Reading a kinase surface through changes to a small binder

The target in these notes is a kinase from Halobacteria, and the chain shown may be only one domain of it. Its sequence is given first, and all target residues are numbered along it.

Target sequence: MDEGRGAESAGERGGATGRSVTEGATGRLVVVCGLPGVGKTLVSERIADRLDATLLRTDVVRKELYADPAYTPEEREAVYEELFSRARRRVEDGTDAVLDATFRTRADRERAAAVGAPLEVVRVVCDAAVVRERIAAREDDESDADFDVYLQFRDRFEPLERRHRTVDNSGSVDSTRRQVDELF

The site includes the loop around Gly37, Gly39 and Lys40, part of the phosphate-binding loop by which many kinases hold their nucleotide. Around it lie a helix carrying Thr58, Asp59, Arg62 and Lys63, a stretch from Asp68 to Arg76 that includes Tyr71, a loop at Ala101 and Thr102, and a region running from Val131 to Arg156. The surface is mixed: acidic and basic side chains sit close to greasy patches and exposed backbone.

The binder is a 66-residue minibinder with three helices. In the starting design, helix 1 ran past the phosphate-binding loop and the region from Arg134 to Asp146. Helix 2 and the loop after it lay near Arg156, Arg62 and Arg76, and helix 3 faced Asp59, Arg62 and Tyr71.

Starting design: SKYTKEEEDMMLYYKLLREFRREVKEKGDEKAKELMEKYNEGIPEGLMDSMNELVGFVRFLLKELS

This is the structural model for those sequences.
């Protein structure tokens, strides 16, 4: 049990006490993964609302750490480390946490598991034909080149071999939200 | 909103990417080639984990190019 965190160092309860983790007080960790553009943010926001959870996003953390990000491997590592550090503090305080990032690699997903909280993995998917249509509807020219970029992201996504739930964002916003509500 | 936040970011990303490609082609100098290579490396290395970060990356490249 990690006793090194001050559960009350933030203003959640207005006071500070010694660190302790008890059964039933530990929050769960929800990893929302999927390719850029499939609808992860819609799903992660809905999950966080349903659970009254802290939503932690790599894009938000990056902007907090770097006034002028350069998008280097070193920055990415720092962002993920901070993401997991915040997640750990929240779950140890008894708050659920939702992590919104691509989680492209098995290694990053295993780091989430190493936090030690009850883990739920939610994969967000969207039919490639729907993604292509959404890309084309906003941009008249170069839509095929833009879709090729999406396919590169797909090709680099390491298989998700861990137990997970799936949310399909190929339909309406309401349909996606109903799927989340059935899971949480 | 008519579009989700992620869809808006996706639209913005592709708009900026087209602008970046056009600027690289027009300048054609060593800096432009260097920045195009940085873009091409950043995508397969998975350095951006969201549409918002992809937007930020292209903005960074456009700033460096200017």

Every structure and every outcome described here was computed; nothing was measured in a laboratory. Each candidate was compared with the working design, meaning the best design up to that point, and replaced it only if it was predicted to bind better.

The first candidate carried D49H, in the loop before helix 3. Binder Asp49 formed a salt bridge with the target's Arg76, hydrogen-bonded to Tyr80, and met Thr102 through its backbone. The change was predicted to be neutral, so the working design kept Asp49. His49 lost the salt bridge but kept the hydrogen bonds to Tyr80 and Thr102 and packed against Thr58 and Arg76. Those retained bonds may have offset the lost charge pairing.

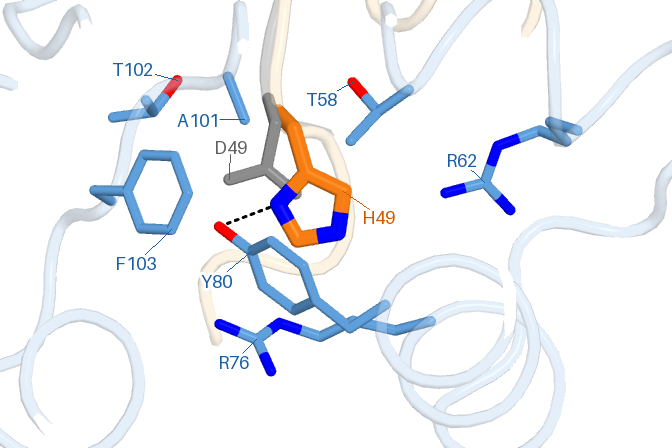
Close-up of D49H, with the old side chain in gray, the new one in orange and target residues, including Arg76, Tyr80 and Thr102, in blue. The close-ups each come from a single predicted structure, whose polar contacts are dashed; the text follows the consensus of the predictions, so the two can differ.

The next candidate combined M11K on helix 1 with E53Q on helix 3. Met11 packed on the target's Arg138, while Glu53 made a salt bridge with Arg62 and also touched Asp59 and Tyr71. Together the changes were expected to leave affinity about the same, and neither was kept. Lys11 hydrogen-bonded to the backbone of Arg134, and Gln53 to the side chains of Thr58 and Arg62. New polar contacts may have balanced those given up, though the pair cannot show what each change did alone.

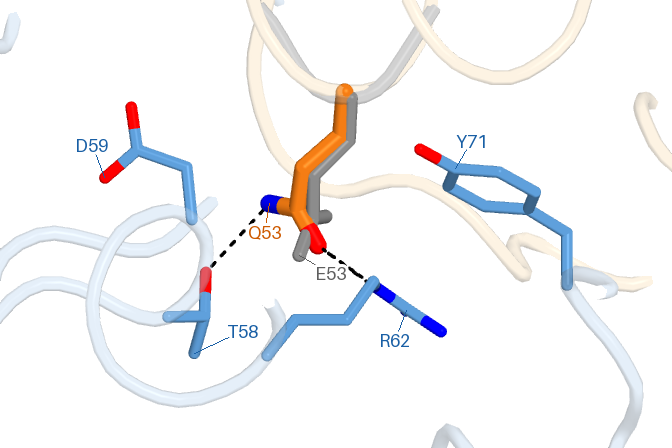
Close-up of E53Q beside the target's Thr58, Asp59, Arg62 and Tyr71.

Position 53 was then changed alone, with E53Y. The residue being replaced was still Glu53, with its salt bridge to the target's Arg62. This change was predicted to weaken binding, and it was dropped. Tyr53 still packed on Arg62 and Tyr71 but had no charge to pair with the arginine and no longer touched Asp59. The likely reason is that an aromatic ring did not replace the lost charge.

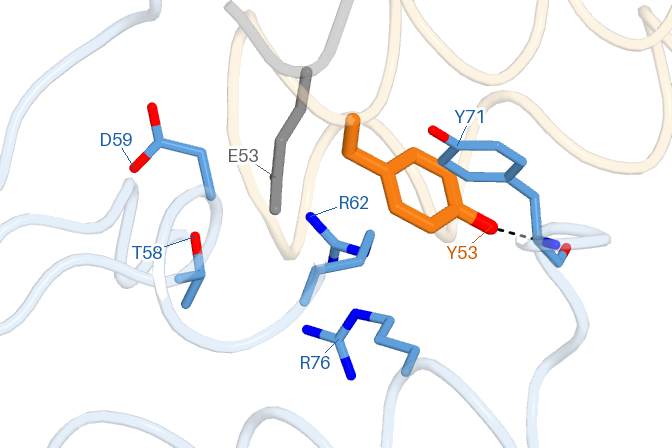
Close-up of E53Y near the target's Asp59, Arg62 and Tyr71.

M10Q came next, on helix 1. Met10 packed on the target's Arg134 and Ile135. Predicted affinity rose, and Gln10 entered the working design. Gln10 itself touched only Ile135, while on helix 3 Asn52 now hydrogen-bonded to Asp59 and Glu53 to Thr58. A polar side chain may suit the surroundings of Arg134 better than a greasy one, but the contacts at position 10 do not explain the gain by themselves.

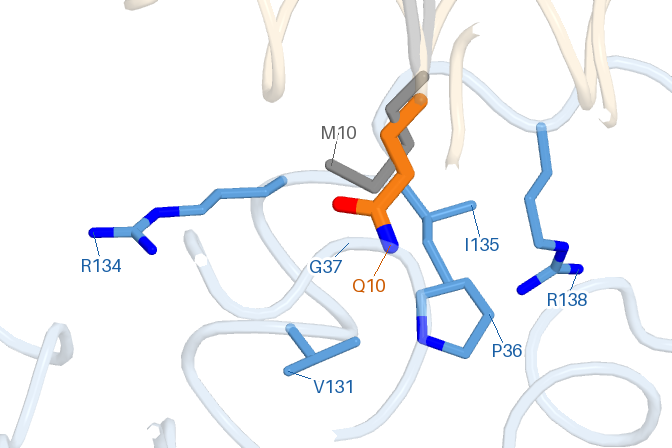
Close-up of M10Q near the target's Arg134, Ile135 and Arg138.

At the start of helix 2, the next change was P44Y. Pro44 only grazed the target's Arg156. The change was predicted to be beneficial, and Tyr44 was carried forward. It packed on Arg156 and also formed a hydrogen bond to it from its own backbone. A large aromatic ring offers an arginine more surface than proline does, which probably helped, even though Asp49 lost its salt bridge with Arg76 in the same model.

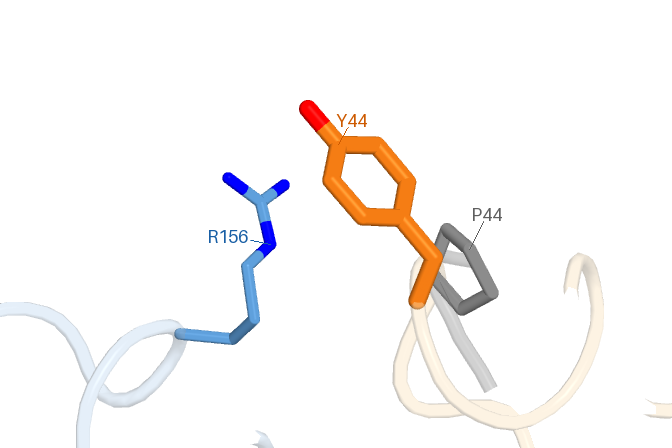
Close-up of P44Y beside the target's Arg156.

E6P tested a position near the start of helix 1. The side chain of Glu6 hydrogen-bonded to the backbone of the target's Gly37, Gly39 and Lys40, in the phosphate-binding loop. Binding was predicted to weaken, so Glu6 stayed. Pro6 made no lasting contact with the target. Proline's side chain cannot form hydrogen bonds, so the loss of those to the loop is the plainest explanation.

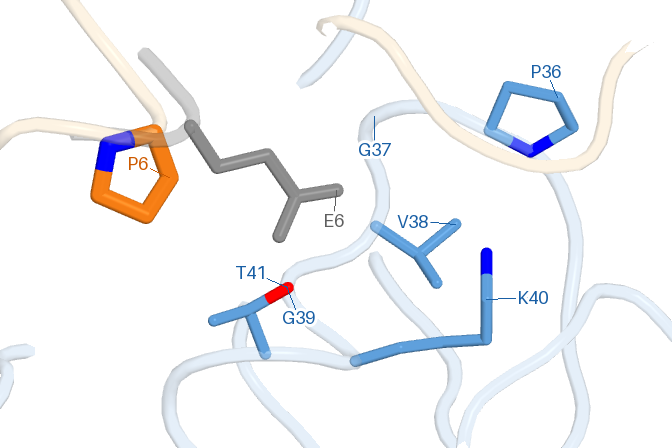
Close-up of E6P at the target's Gly37, Gly39 and Lys40.

Two neighbors on helix 1 were changed together: Y13W and Y14F. Tyr13 made only slight contact with the target's Val149 and Phe153; Tyr14 packed on Ile135 and Asp146 and hydrogen-bonded to the backbone of Asp146. The pair was predicted to be neutral, and both tyrosines were retained. Trp13 packed on Val149, and Phe14 kept its packing but lost the hydrogen bond. The added packing may have made up for that bond, though the pair does not separate the two effects.

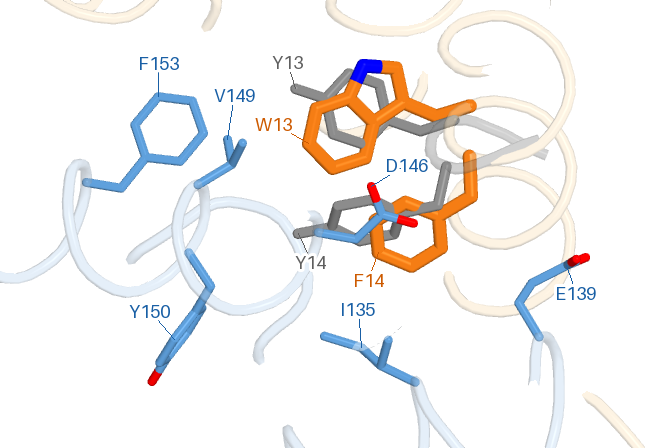
Close-up of Y14F and Y13W near the target's Ile135, Asp146, Val149 and Phe153.

Another pair followed, E7Q on helix 1 and M51S on helix 3. Glu7 formed a salt bridge with the target's Arg134, and Met51 packed on Pro36 and Gly37. The pair was expected to enhance affinity, and both changes joined the working design. Gln7 packed on Arg134 without the salt bridge, and Ser51 hardly met Pro36 and Gly37. Elsewhere Gln10 gained a hydrogen bond to Arg134 and Tyr14 gained packing on Val149. The contacts do not make the cause clear, and the credit cannot be divided between the two changes.

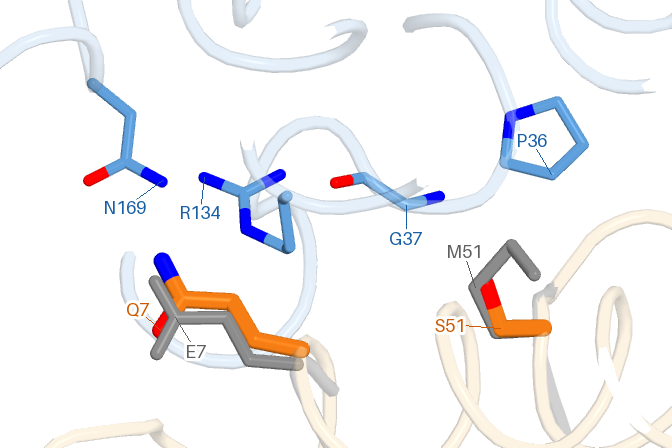
Close-up of M51S and E7Q near the target's Pro36, Gly37 and Arg134.

L47I was a subtle change in the loop before helix 3. Leu47 packed on the target's Thr72, Pro73 and Arg76, and its backbone hydrogen-bonded to Arg62. Predicted affinity fell, and Leu47 was kept. Ile47 preserved all of those contacts and added Tyr71, but Glu53 lost its contacts with Thr58 and Phe60 its packing on Tyr71. The differently branched side chain may have fitted less well, though its own contacts give no sign of it.

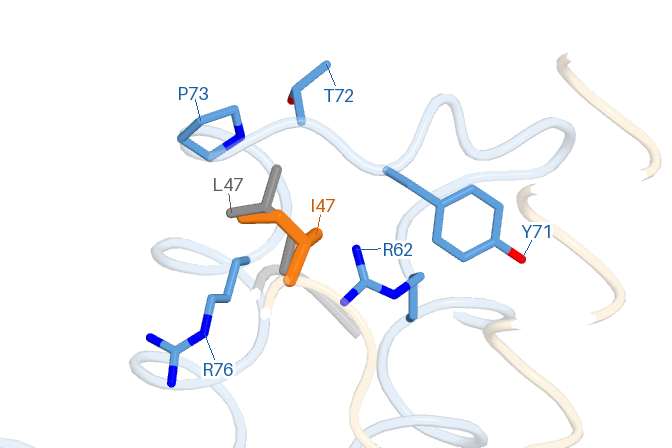
Close-up of L47I among the target's Arg62, Tyr71, Pro73 and Arg76.

Position 14 was then revisited with Y14K. In the working design Tyr14 packed on the target's Ile135, Asp146 and Val149. The change was predicted to be strongly deleterious and was rejected. Lys14 touched Ile135 and Ala137 but neither Asp146 nor Val149. Since the earlier phenylalanine, tested with a partner, was tolerated, the aromatic ring probably matters more here than the hydroxyl.

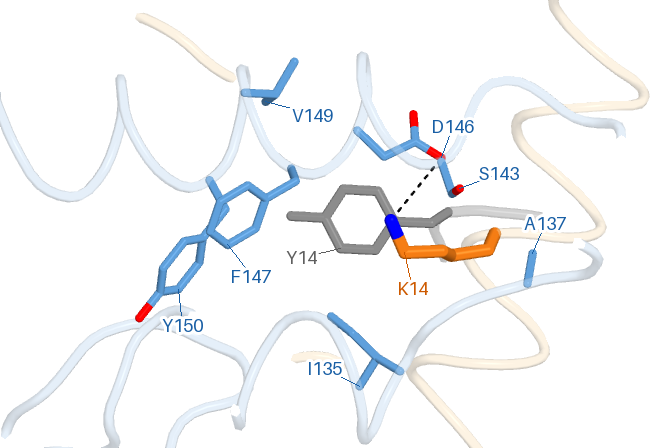
Close-up of Y14K near the target's Ile135, Ala137, Asp146 and Val149.

The following candidate joined R21S, on helix 1, to L47I. Arg21 formed a salt bridge with the target's Asp146, and Leu47 held its place against Thr72, Pro73 and Arg76. Predicted affinity fell steeply, and neither change was adopted. Ser21 made no lasting contact, while Ile47 behaved as it had alone. Because L47I by itself gave a smaller drop, losing the charge at position 21 probably added to the damage.

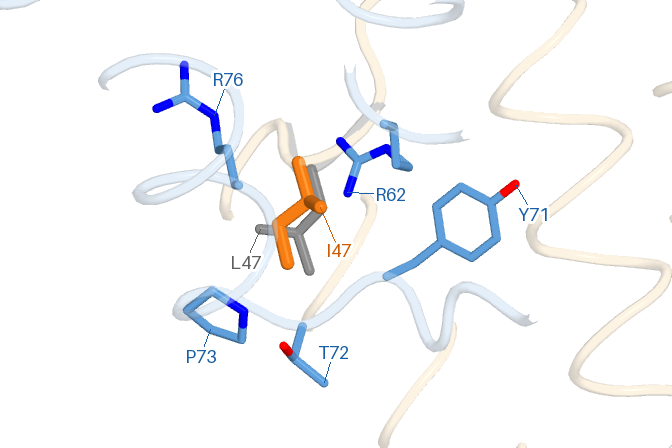
Close-up of L47I near the target's Tyr71, Thr72, Pro73 and Arg76.

R21Y then tested position 21 alone, replacing the same arginine and its salt bridge with the target's Asp146. It was predicted to be deleterious, and Arg21 remained. Tyr21 merely brushed Val149. An uncharged ring could not pair with the aspartate, which is the likeliest reason for the loss.

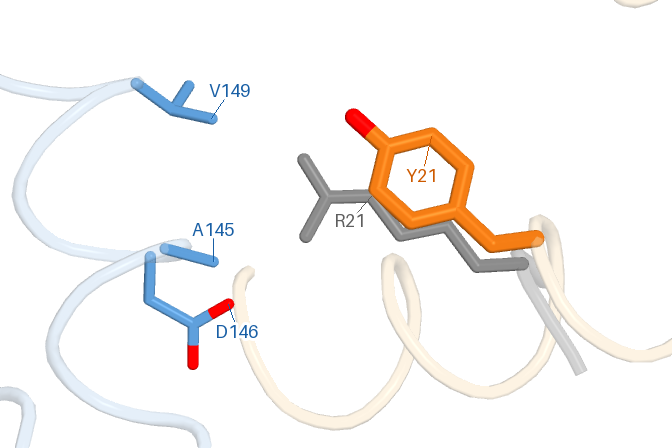
Close-up of R21Y near the target's Ala145, Asp146 and Val149.

E6R and Q7S came as a pair on helix 1. Glu6 packed on the target's Gly39 and Thr41 and hydrogen-bonded to the backbone of Lys40, Thr41 and Leu42; Gln7 packed on Arg134. Together they were expected to reduce affinity severely, and both were discarded. Neither Arg6 nor Ser7 kept a lasting contact. Losing the acid's hydrogen bonds to the loop may account for much of this, but the pair does not prove it.

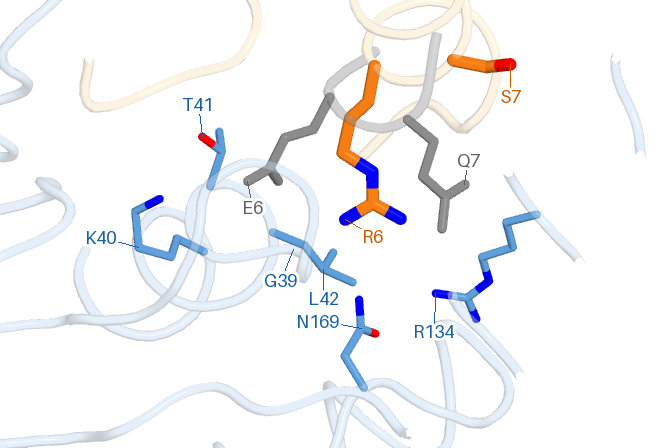
Close-up of E6R and Q7S near the target's Gly39, Lys40, Thr41 and Arg134.

L47F put an aromatic ring where Leu47 packed on the target's Thr72, Pro73 and Arg76. Binding was predicted to weaken, so the leucine stayed. Phe47 reached Tyr71, Thr72 and Pro73 but no longer packed on Arg76, and Phe60 lost its contact with Tyr71. The ring may simply have been too bulky for this spot.

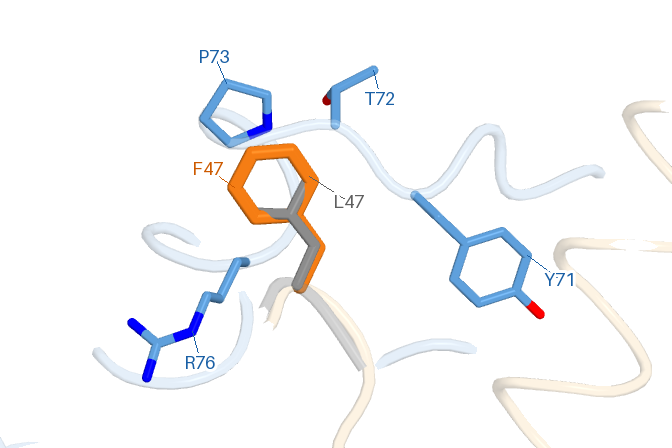
Close-up of L47F near the target's Tyr71, Thr72, Pro73 and Arg76.

On helix 3, F57L replaced a phenylalanine that packed on the target's Tyr71. The change was predicted to be deleterious and was not carried forward. Leu57 still packed on Tyr71, but the neighboring Phe60 no longer did. A smaller side chain without a ring probably covered the tyrosine less well.

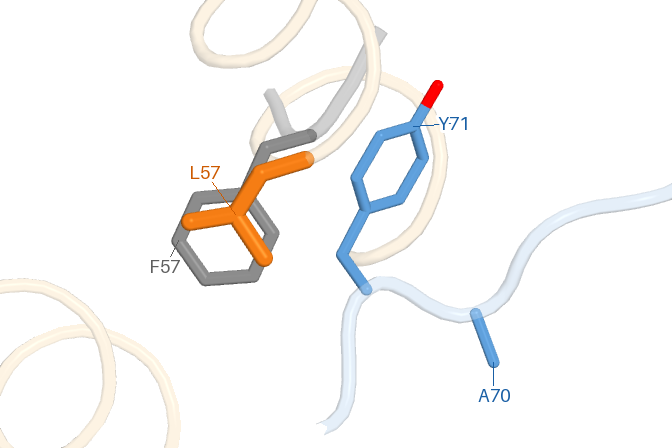
Close-up of F57L near the target's Ala70 and Tyr71.

Y3K changed a residue just before helix 1. Tyr3 had only marginal contact with the target's Arg134 and Ala137. The outcome was predicted to be neutral, and Tyr3 was left in place. Lys3 made no steady contact, and Gln7, Gln10 and Met11 lost theirs with Arg134. With so little contact to lose, position 3 itself probably contributed little.

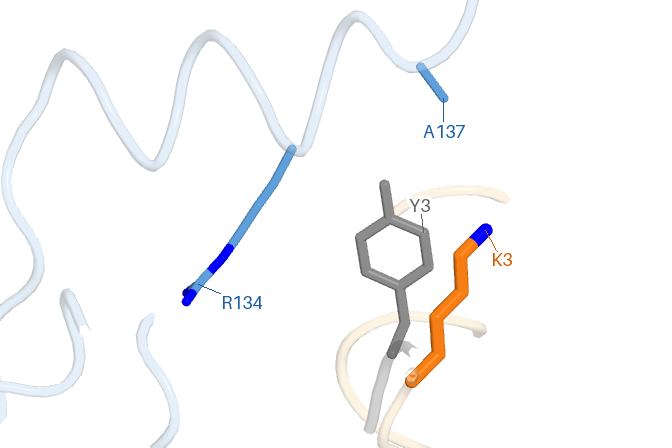
Close-up of Y3K near the target's Arg134 and Ala137.

N52D, on helix 3, replaced an asparagine that hydrogen-bonded to the target's Asp59. Predicted affinity fell, and Asn52 was kept. Asp52 formed a salt bridge with Lys63 instead. That new pairing evidently did not compensate, perhaps because it placed a second negative charge near Asp59.

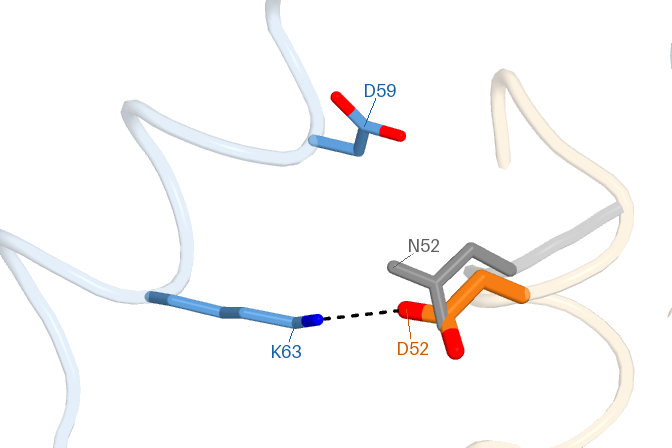
Close-up of N52D beside the target's Asp59 and Lys63.

The last candidate combined S51D and F60A on helix 3. Ser51 lightly touched the target's Pro36 and Gly37, and Phe60 packed on Ala70 and Tyr71. The pair was predicted to weaken binding greatly, and the working design was unchanged. Asp51 gained a hydrogen bond to the backbone of Gly37, whereas Ala60 lost all steady contact. The missing aromatic packing is a likely cause, although the pair leaves the share of S51D unknown.

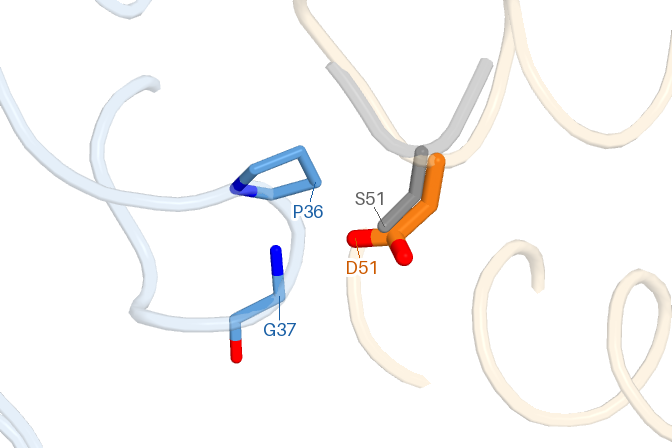
Close-up of S51D near the target's Pro36 and Gly37.

The best design was therefore the one carrying M10Q, P44Y, E7Q and M51S, and its affinity was predicted to be far higher than that of the starting design.

Final design: SKYTKEQEDQMLYYKLLREFRREVKEKGDEKAKELMEKYNEGIYEGLMDSSNELVGFVRFLLKELS

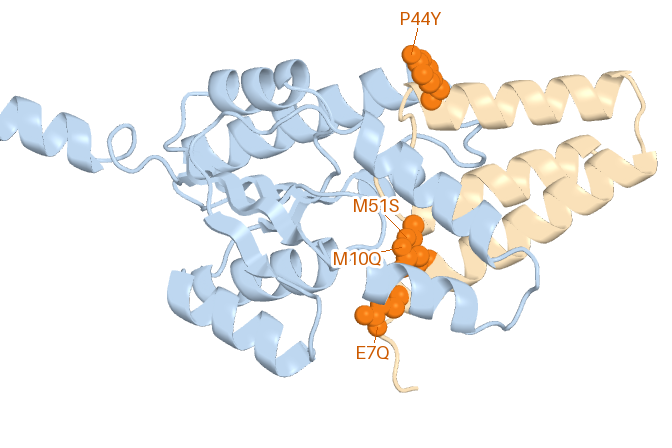
The whole final complex, with the target in pale blue, the binder in pale orange and the side chains that differ from the start as orange spheres.

What did this target want from a binder? On helix 1, the predictions favored an acid at position 6, whose side chain could hydrogen-bond to the backbone of the phosphate-binding loop; proline failed there, and arginine failed alongside Q7S. They favored an aromatic ring at position 14, against Ile135, Asp146 and Val149, and an arginine at position 21 to pair with Asp146. Near Arg134, glutamine was favored at position 10, and at position 7 it was accepted as part of a pair.

At position 44, tyrosine was favored over proline beside Arg156. Position 47 called for leucine, since both isoleucine and phenylalanine were predicted to be worse. On helix 3, asparagine suited position 52 beside Asp59, and position 53 needed a side chain able to engage Arg62 by charge or hydrogen bond: glutamate served, glutamine was tolerated in a pair, and tyrosine was not. Phenylalanine was favored at position 57 against Tyr71, and probably at position 60, although that was tested only with S51D.

The predictions advised against giving up the charge at position 21, adding an acid at position 52, or trimming the aromatic side chains that face Tyr71. Positions 3 and 49 tolerated the single changes tried. Contact lists alone were an imperfect guide: some candidates gained contacts and were predicted to bind worse, while others lost them and were predicted to bind better.